Engineer: How does an antibody grip a surface where water-loving carboxylates lie among aromatic rings and prolines? That is the problem at this site on the cation tolerance protein CutA from Thalassospira.

The target is: MVMAYVTVPDMDCARKIARSALGARLAACANILPSMTSVYEWNGEVEEASETVLLLKTEKQIFSKLQAHVLDIHPYDTPCVLEVPLGRINDGYAAWLHQQVS

The starting Fv is: VH: EVQLVQSGAEVKKPGASVKVSCKASGYNILLYRMHWVRQAPGQGLEWIGYISPENGRTTYARKFQGRVTMTADTSTSTVYMELSSLRSEDTAVYYCARRSGPRLFGFYYWGQGTLVTVSS VL: DVQVTQSPSSLSASVGDRVTITCRSSQSLFKYNGGYAVSWYLHKPGKAPQLLIYEESKRASGVPDRFSGSGSGTDFTLTISSLQPEDFATYYCQQVDWTTYTFGQGTKVEIK

Analyst: Every structure and outcome here comes from computational assessment of the interface, not from experiment. H: and L: mark the antibody's heavy and light chains, each numbered sequentially; target residues have no prefix.

Engineer: L:Asn33, in CDR-L1, rests against Ala49. What does L:Asn33Gln do?

Analyst: Computed binding goes down, and no reliable pose emerges. The longer side chain may fit poorly beside that target strand.

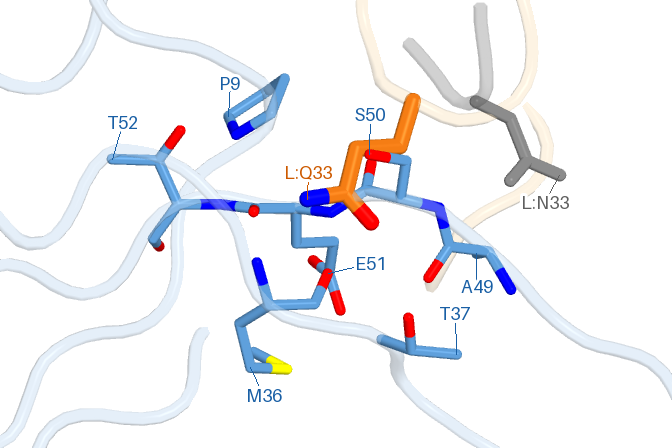
L:Asn33Gln is overlaid on the parent's pose near Ala49 and Ser50, with the old side chain gray, the new orange and target residues blue. Throughout, dashed lines are the polar contacts of just the one model drawn; the text follows the consensus of the predictions, so the two can differ.

Engineer: In CDR-H1, H:Arg33 hydrogen-bonds to the backbone of His74, Pro75 and Tyr76 and contacts Asp77. What about H:Arg33Lys?

Analyst: It sends computed binding down, leaving the pose uncertain. Lysine keeps the charge, but this parent may need arginine's wider hydrogen-bonding reach.

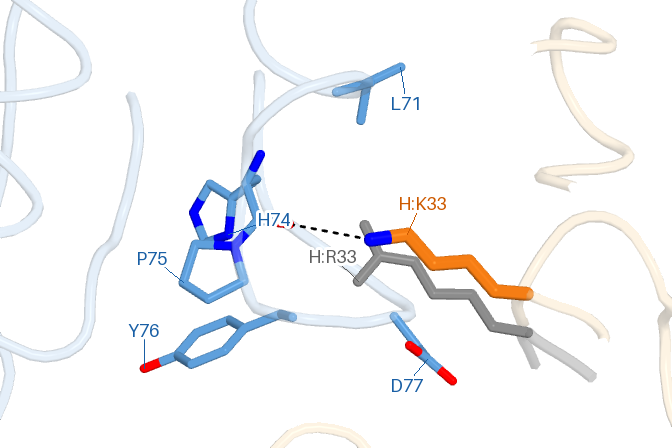
H:Arg33Lys is shown with His74 through Asp77.

Engineer: Next is H:Arg33Lys/L:Asn33Asp/L:Trp98Leu. The CDR-L3 tryptophan lies against the helical residues Cys13, Lys16, Ile17 and Ile73.

Analyst: Computed binding goes down sharply. Without a trustworthy pose, I can only suggest that disturbing these contacts together costs too much. The starting design remains the parent.

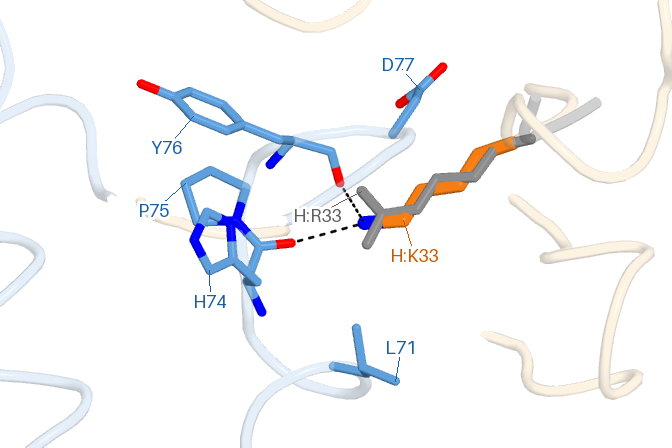
H:Arg33Lys appears near Leu71, Pro75 and Asp77.

Engineer: And H:Arg33Lys/H:Pro102Ile/L:Trp98Leu? H:Pro102, in CDR-H3, has a backbone-to-backbone hydrogen bond with Asp77.

Analyst: Computed binding goes up, and this becomes the parent. H:Ile102 keeps that bond and packs against Trp42, Asp77 and Thr78. H:Lys33 loses the Pro75 bond, L:Leu98 touches only Lys16, and L:Asp97 gains a salt bridge to Lys16. The added contacts plausibly outweigh the losses, though no edit is isolated.

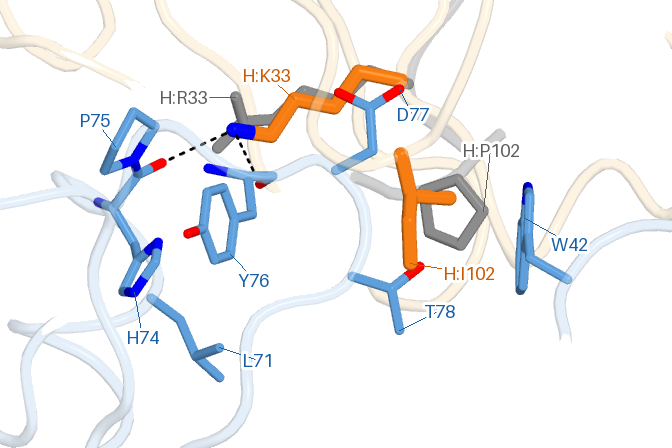
H:Arg33Lys/H:Pro102Ile is shown with Trp42, Asp77 and Thr78.

Engineer: H:Arg99Gly/H:Ile102Phe changes that isoleucine and an arginine that pairs with Asp77 and bonds to Pro75's backbone. What follows?

Analyst: Computed binding goes far down, with no dependable pose. Losing the salt bridge could be responsible, as could the ring's bulk.

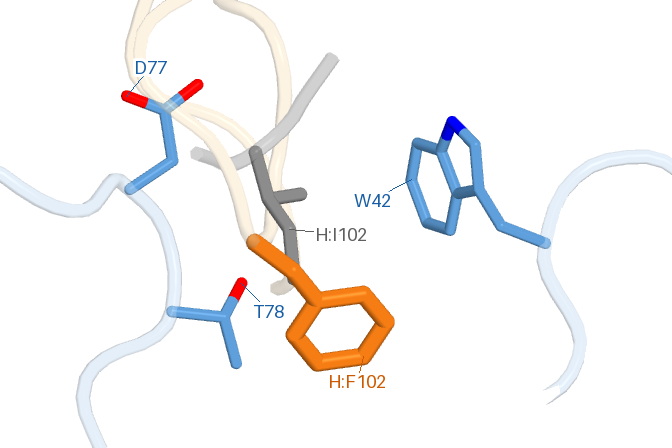
H:Ile102Phe appears beside Trp42, Asp77 and Thr78.

Engineer: H:Arg103 pairs with Glu51 and lies against Tyr40 and Tyr76. What about H:Arg103Gly/L:Asp97Pro/L:Leu98Tyr, which also changes Lys16's partners?

Analyst: Computed binding goes down steeply, and the pose is unresolved. Charge pairs are removed, and glycine and proline may also reshape the loops.

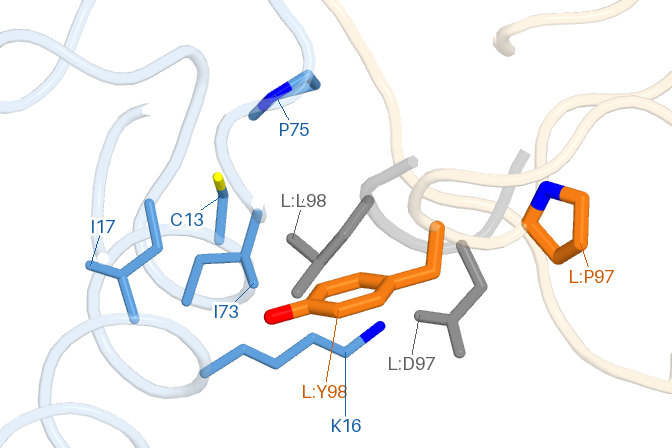
L:Asp97Pro/L:Leu98Tyr is shown near Cys13, Lys16 and Ile73.

Engineer: What does H:Ile102Arg do alone, where isoleucine meets Trp42, Asp77 and Thr78?

Analyst: It takes computed binding down. Arginine touches Tyr40 and Trp42 and pairs with Glu51, but gives up Asp77 and Thr78, while CDR-L1 loses Ala49. The new salt bridge apparently cannot repay those losses.

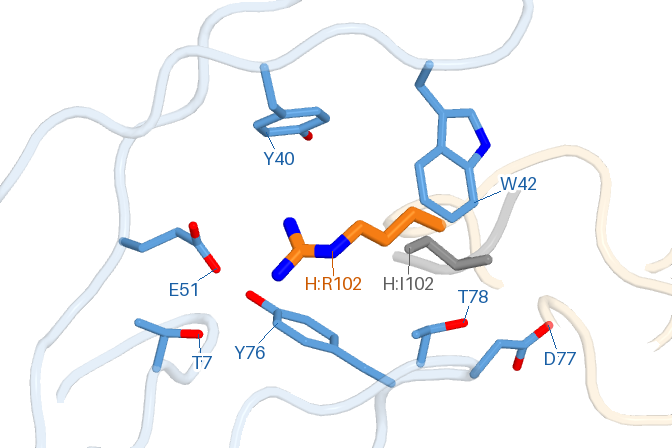
H:Ile102Arg appears with Tyr40, Trp42 and Glu51.

Engineer: Consider H:Lys33Arg/H:Glu54Ser/L:Lys31Leu. H:Lys33 holds the loop around Tyr76, H:Glu54 has no stable contact, and L:Lys31's backbone bonds to Asp10.

Analyst: Computed binding stays about level, so the parent stands. Arginine adds bonds to the Leu71 and Pro75 backbones, but L:Leu31 only grazes Pro9 and Asp10, and its loop neighbors lose packing. Gains and losses may cancel.

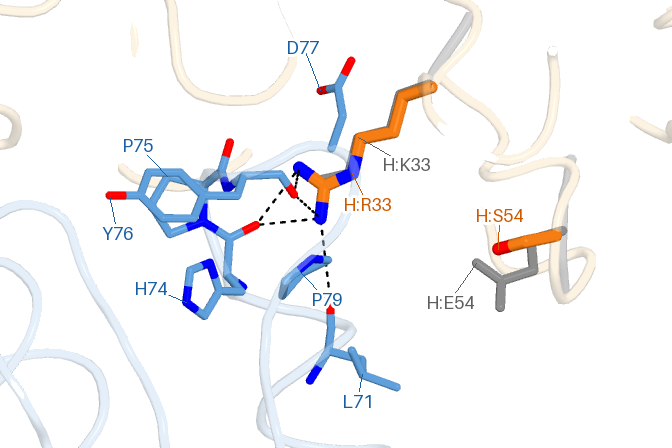
H:Lys33Arg/H:Glu54Ser is shown with Leu71, Pro75 and Asp77.

Engineer: How about H:Gly101Ser/L:Phe30Ile/L:Asn33Ser? The glycine skims Trp42 and Asp77, the phenylalanine covers Pro9 and Pro75, and the asparagine meets Ala49 and Ser50's backbone.

Analyst: Computed binding goes down heavily, without a credible pose. Aromatic faces suit proline rings, so losing phenylalanine is one possible cause.

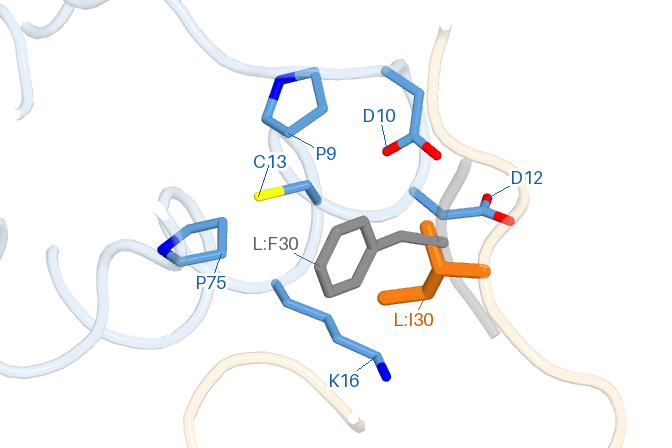
L:Phe30Ile appears near Pro9 and Pro75.

Engineer: H:Leu31Gly/L:Phe30Tyr changes that same ring, plus a leucine that touches Trp42 and bonds through its backbone to Thr78. The result?

Analyst: A large step down in computed binding, with no settled pose. Glycine may loosen CDR-H1, or the added hydroxyl may not fit by the prolines.

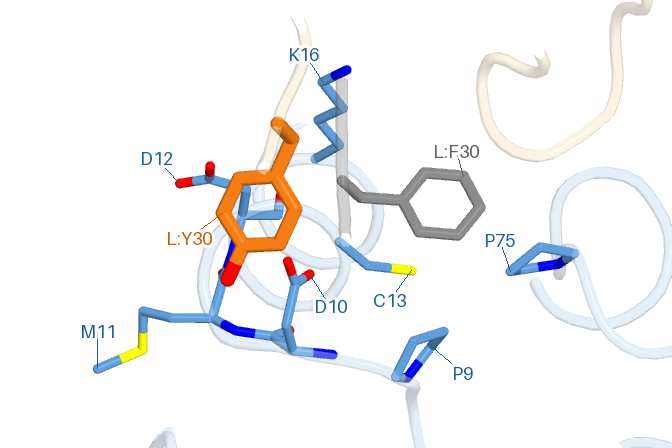
L:Phe30Tyr is overlaid on the parent's pose near Pro9, Cys13 and Pro75.

Engineer: And H:Arg99Tyr/H:Gly101Glu, at Asp77's salt-bridge partner and the glycine brushing that aspartate?

Analyst: Computed binding goes down a long way. The geometry is uncertain, but removing a positive charge and adding a negative one near Asp77 probably creates repulsion.

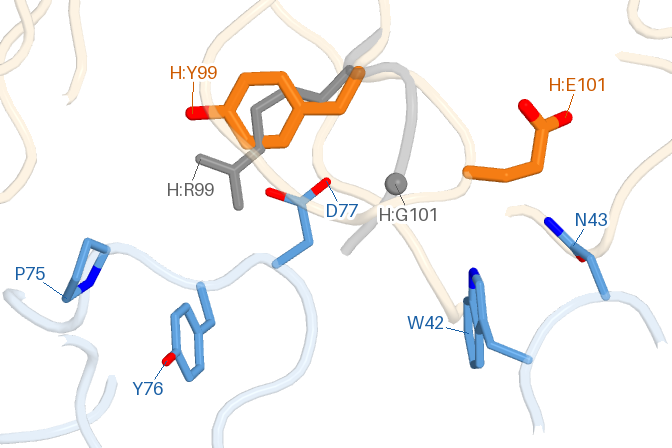
H:Arg99Tyr/H:Gly101Glu is overlaid on the parent's pose near Trp42 and Asp77.

Engineer: H:Asn55Arg/H:Ser100Ala replaces residues with no lasting target contact. Does it matter?

Analyst: Computed binding goes up, making this the parent. H:Arg55, in CDR-H2, reaches Leu71, while H:Ala100 still makes no steady contact. Arginine's reach to that helix is a likely reason, though alanine could help indirectly.

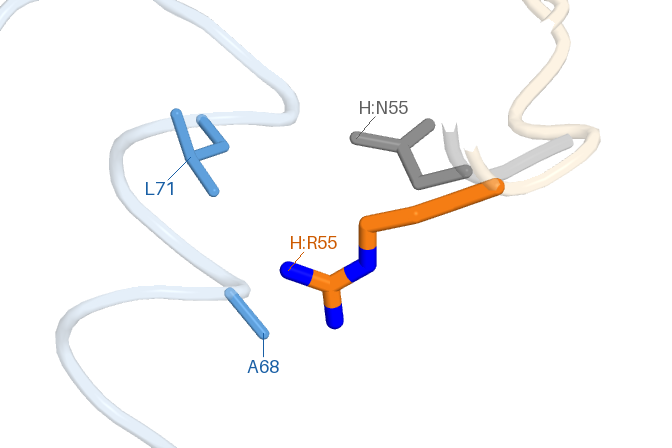
H:Asn55Arg is shown with Ala68 and Leu71.

Engineer: H:Arg55Asn/L:Lys31Phe/L:Tyr32Ser reverts that arginine and changes Asp10's partner. The tyrosine contacts Pro9, Ala49, Glu51 and Tyr76 and hydrogen-bonds to Tyr40.

Analyst: Here computed binding goes far down. H:Asn55 and L:Ser32 hardly reach the target, and L:Phe31 takes over Pro9 and Pro75 from L:Phe30. Losing tyrosine's broad contact probably contributes.

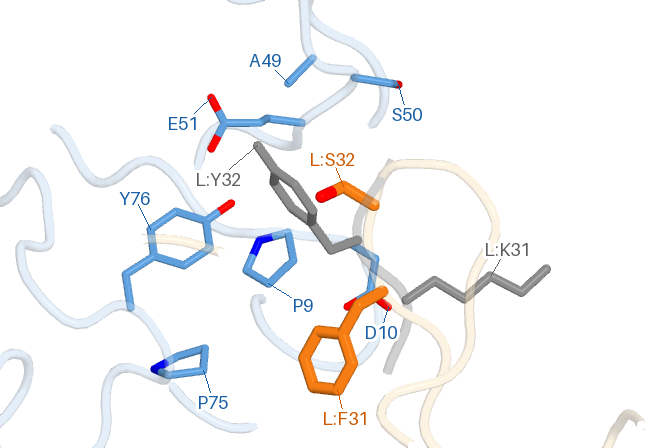
L:Lys31Phe/L:Tyr32Ser appears with Pro9, Asp10 and Pro75.

Engineer: What about H:Phe105Leu/L:Phe30Tyr? H:Phe105 sits against Pro75 and Tyr76, and L:Phe30 against Pro9, Cys13 and Pro75.

Analyst: Computed binding goes down sharply. H:Leu105 loses steady contact, L:Tyr30 shifts to Asp12, and CDR-L1 releases Ala49 and Ser50. Both variants with L:Tyr30 fare badly, suggesting the hydroxyl is unwelcome, though neither isolates it.

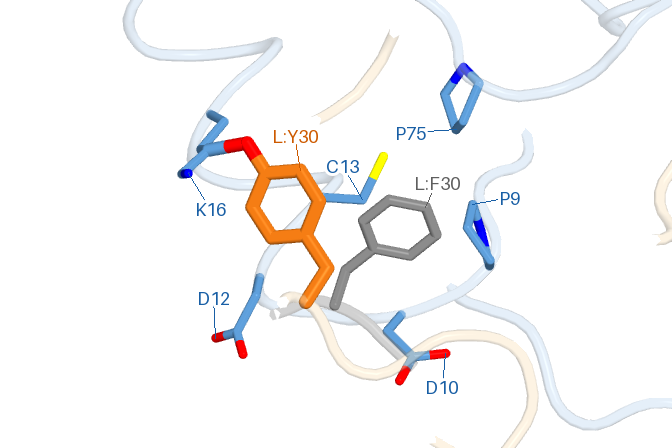
L:Phe30Tyr is shown with Pro9, Asp12 and Pro75.

Engineer: In H:Thr58Ala/L:Asn33Asp/L:Val38Leu, only the asparagine has steady contacts, with Ala49 and Ser50's backbone. How does it fare?

Analyst: Computed binding goes up, and these edits carry forward. Aspartate keeps those contacts, perhaps because it matches asparagine's size. Elsewhere, H:Arg55 gains a bond to Ala68's backbone and L:Leu98 reaches Cys13. The benefit may be indirect and cannot be assigned to one edit.

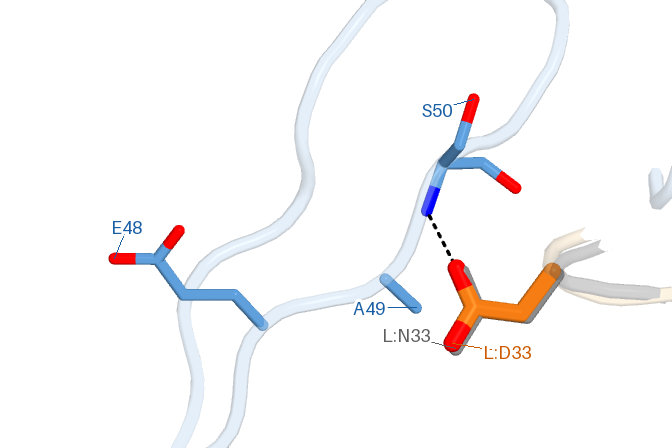
L:Asn33Asp appears beside Glu48, Ala49 and Ser50.

Engineer: And H:Ala100Trp/L:Lys31Met? The alanine grazes Trp42, and the lysine's backbone bonds to Asp10.

Analyst: Computed binding is essentially unchanged, and the parent stays. Tryptophan also just brushes Trp42, and methionine keeps the backbone bond, so neither side chain seems to add much.

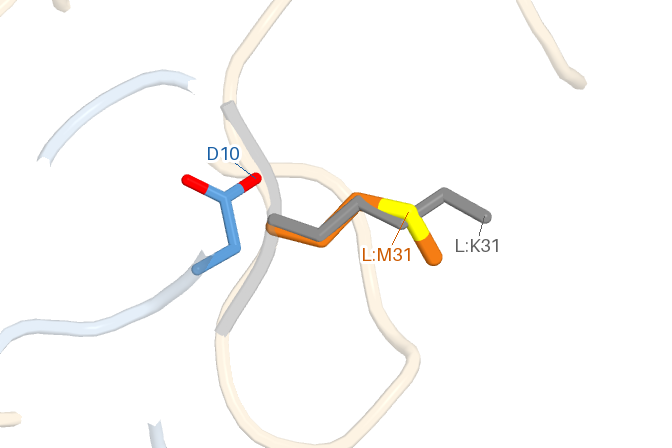
L:Lys31Met is shown with Asp10.

Engineer: H:Lys33Asn/L:Phe30Glu/L:Tyr32Met changes the lysine bonding to His74 and Tyr76 and the rings on Pro9. What happens?

Analyst: Computed binding goes down. H:Asn33 holds only Asp77, and L:Met32 has no stable contact. L:Glu30 pairs with Arg15 but sits near Asp10 and Asp12. Lost packing and charge repulsion are plausible causes.

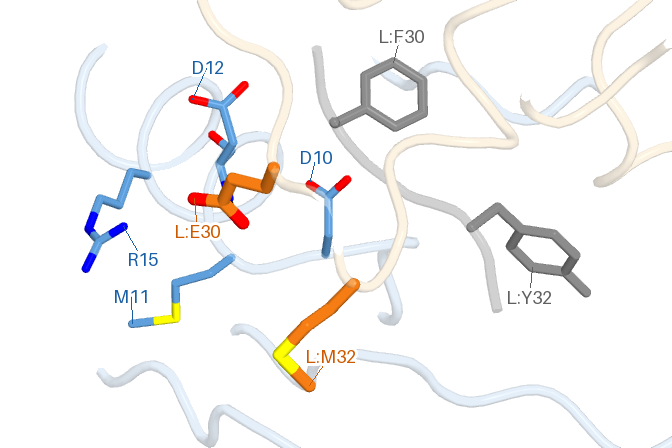
L:Phe30Glu/L:Tyr32Met appears near Asp10, Asp12 and Arg15, with the parent overlaid on the new pose.

Engineer: L:Thr100, in CDR-L3, has no persistent target contact. What does L:Thr100Ile do?

Analyst: It brings computed binding up and is kept. Isoleucine makes no steady contact either; L:Phe30 gains packing against Asp12, while L:Asp97 comes near that residue's like charge. These contacts do not clearly explain the gain.

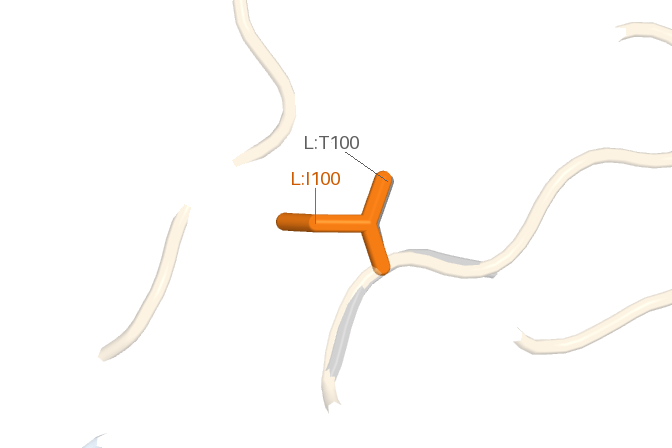
L:Thr100Ile is shown with no target residue close enough to draw.

Engineer: Which design is best overall?

Analyst: That variant, with computed binding far above the start and a confidently predicted interface. It carries H:Arg33Lys/H:Asn55Arg/H:Thr58Ala/H:Ser100Ala/H:Pro102Ile and L:Asn33Asp/L:Val38Leu/L:Trp98Leu/L:Thr100Ile.

Its sequence is: VH: EVQLVQSGAEVKKPGASVKVSCKASGYNILLYKMHWVRQAPGQGLEWIGYISPERGRATYARKFQGRVTMTADTSTSTVYMELSSLRSEDTAVYYCARRAGIRLFGFYYWGQGTLVTVSS VL: DVQVTQSPSSLSASVGDRVTITCRSSQSLFKYDGGYALSWYLHKPGKAPQLLIYEESKRASGVPDRFSGSGSGTDFTLTISSLQPEDFATYYCQQVDLTIYTFGQGTKVEIK

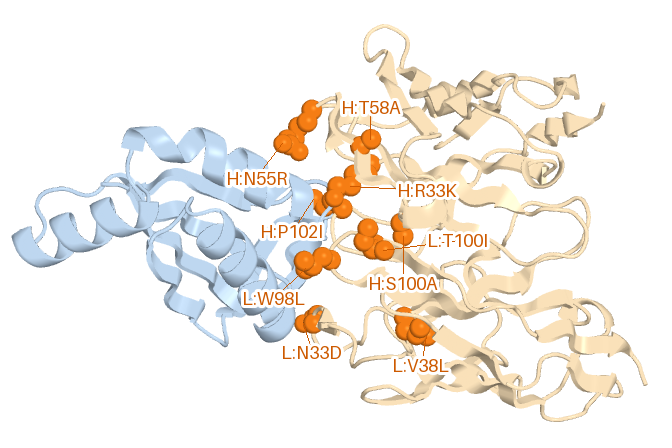
The whole complex shows the target in pale blue, the binder in pale orange and side chains changed from the start as orange spheres.

Engineer: So what does this target want from a binder?

Analyst: The predictions favor positive side chains facing its carboxylates: H:Arg99 at Asp77, H:Arg103 at Glu51, and H:Arg55 and H:Arg57 at Asp72. Conversely, L:Asp97 answers Lys16. The loop from His74 to Thr78 is central, taking hydrogen bonds from lysine or arginine at H:33 and both packing and a backbone bond from H:Ile102. Around Pro9, Pro75 and Tyr76, the models favor the rings of L:Phe30, L:Tyr32 and H:Phe105, with a short asparagine or aspartate at L:33 beside Ala49.

They disfavor glutamine at L:33 and arginine at H:102. Less certainly, since those edits come in groups, they argue against replacing the rings, removing the CDR-H3 arginines, or putting acids at H:101 or L:30. Context matters too: H:Arg33Lys lowers computed binding alone yet belongs to an improved combination, and L:Thr100Ile raises it without steady target contact.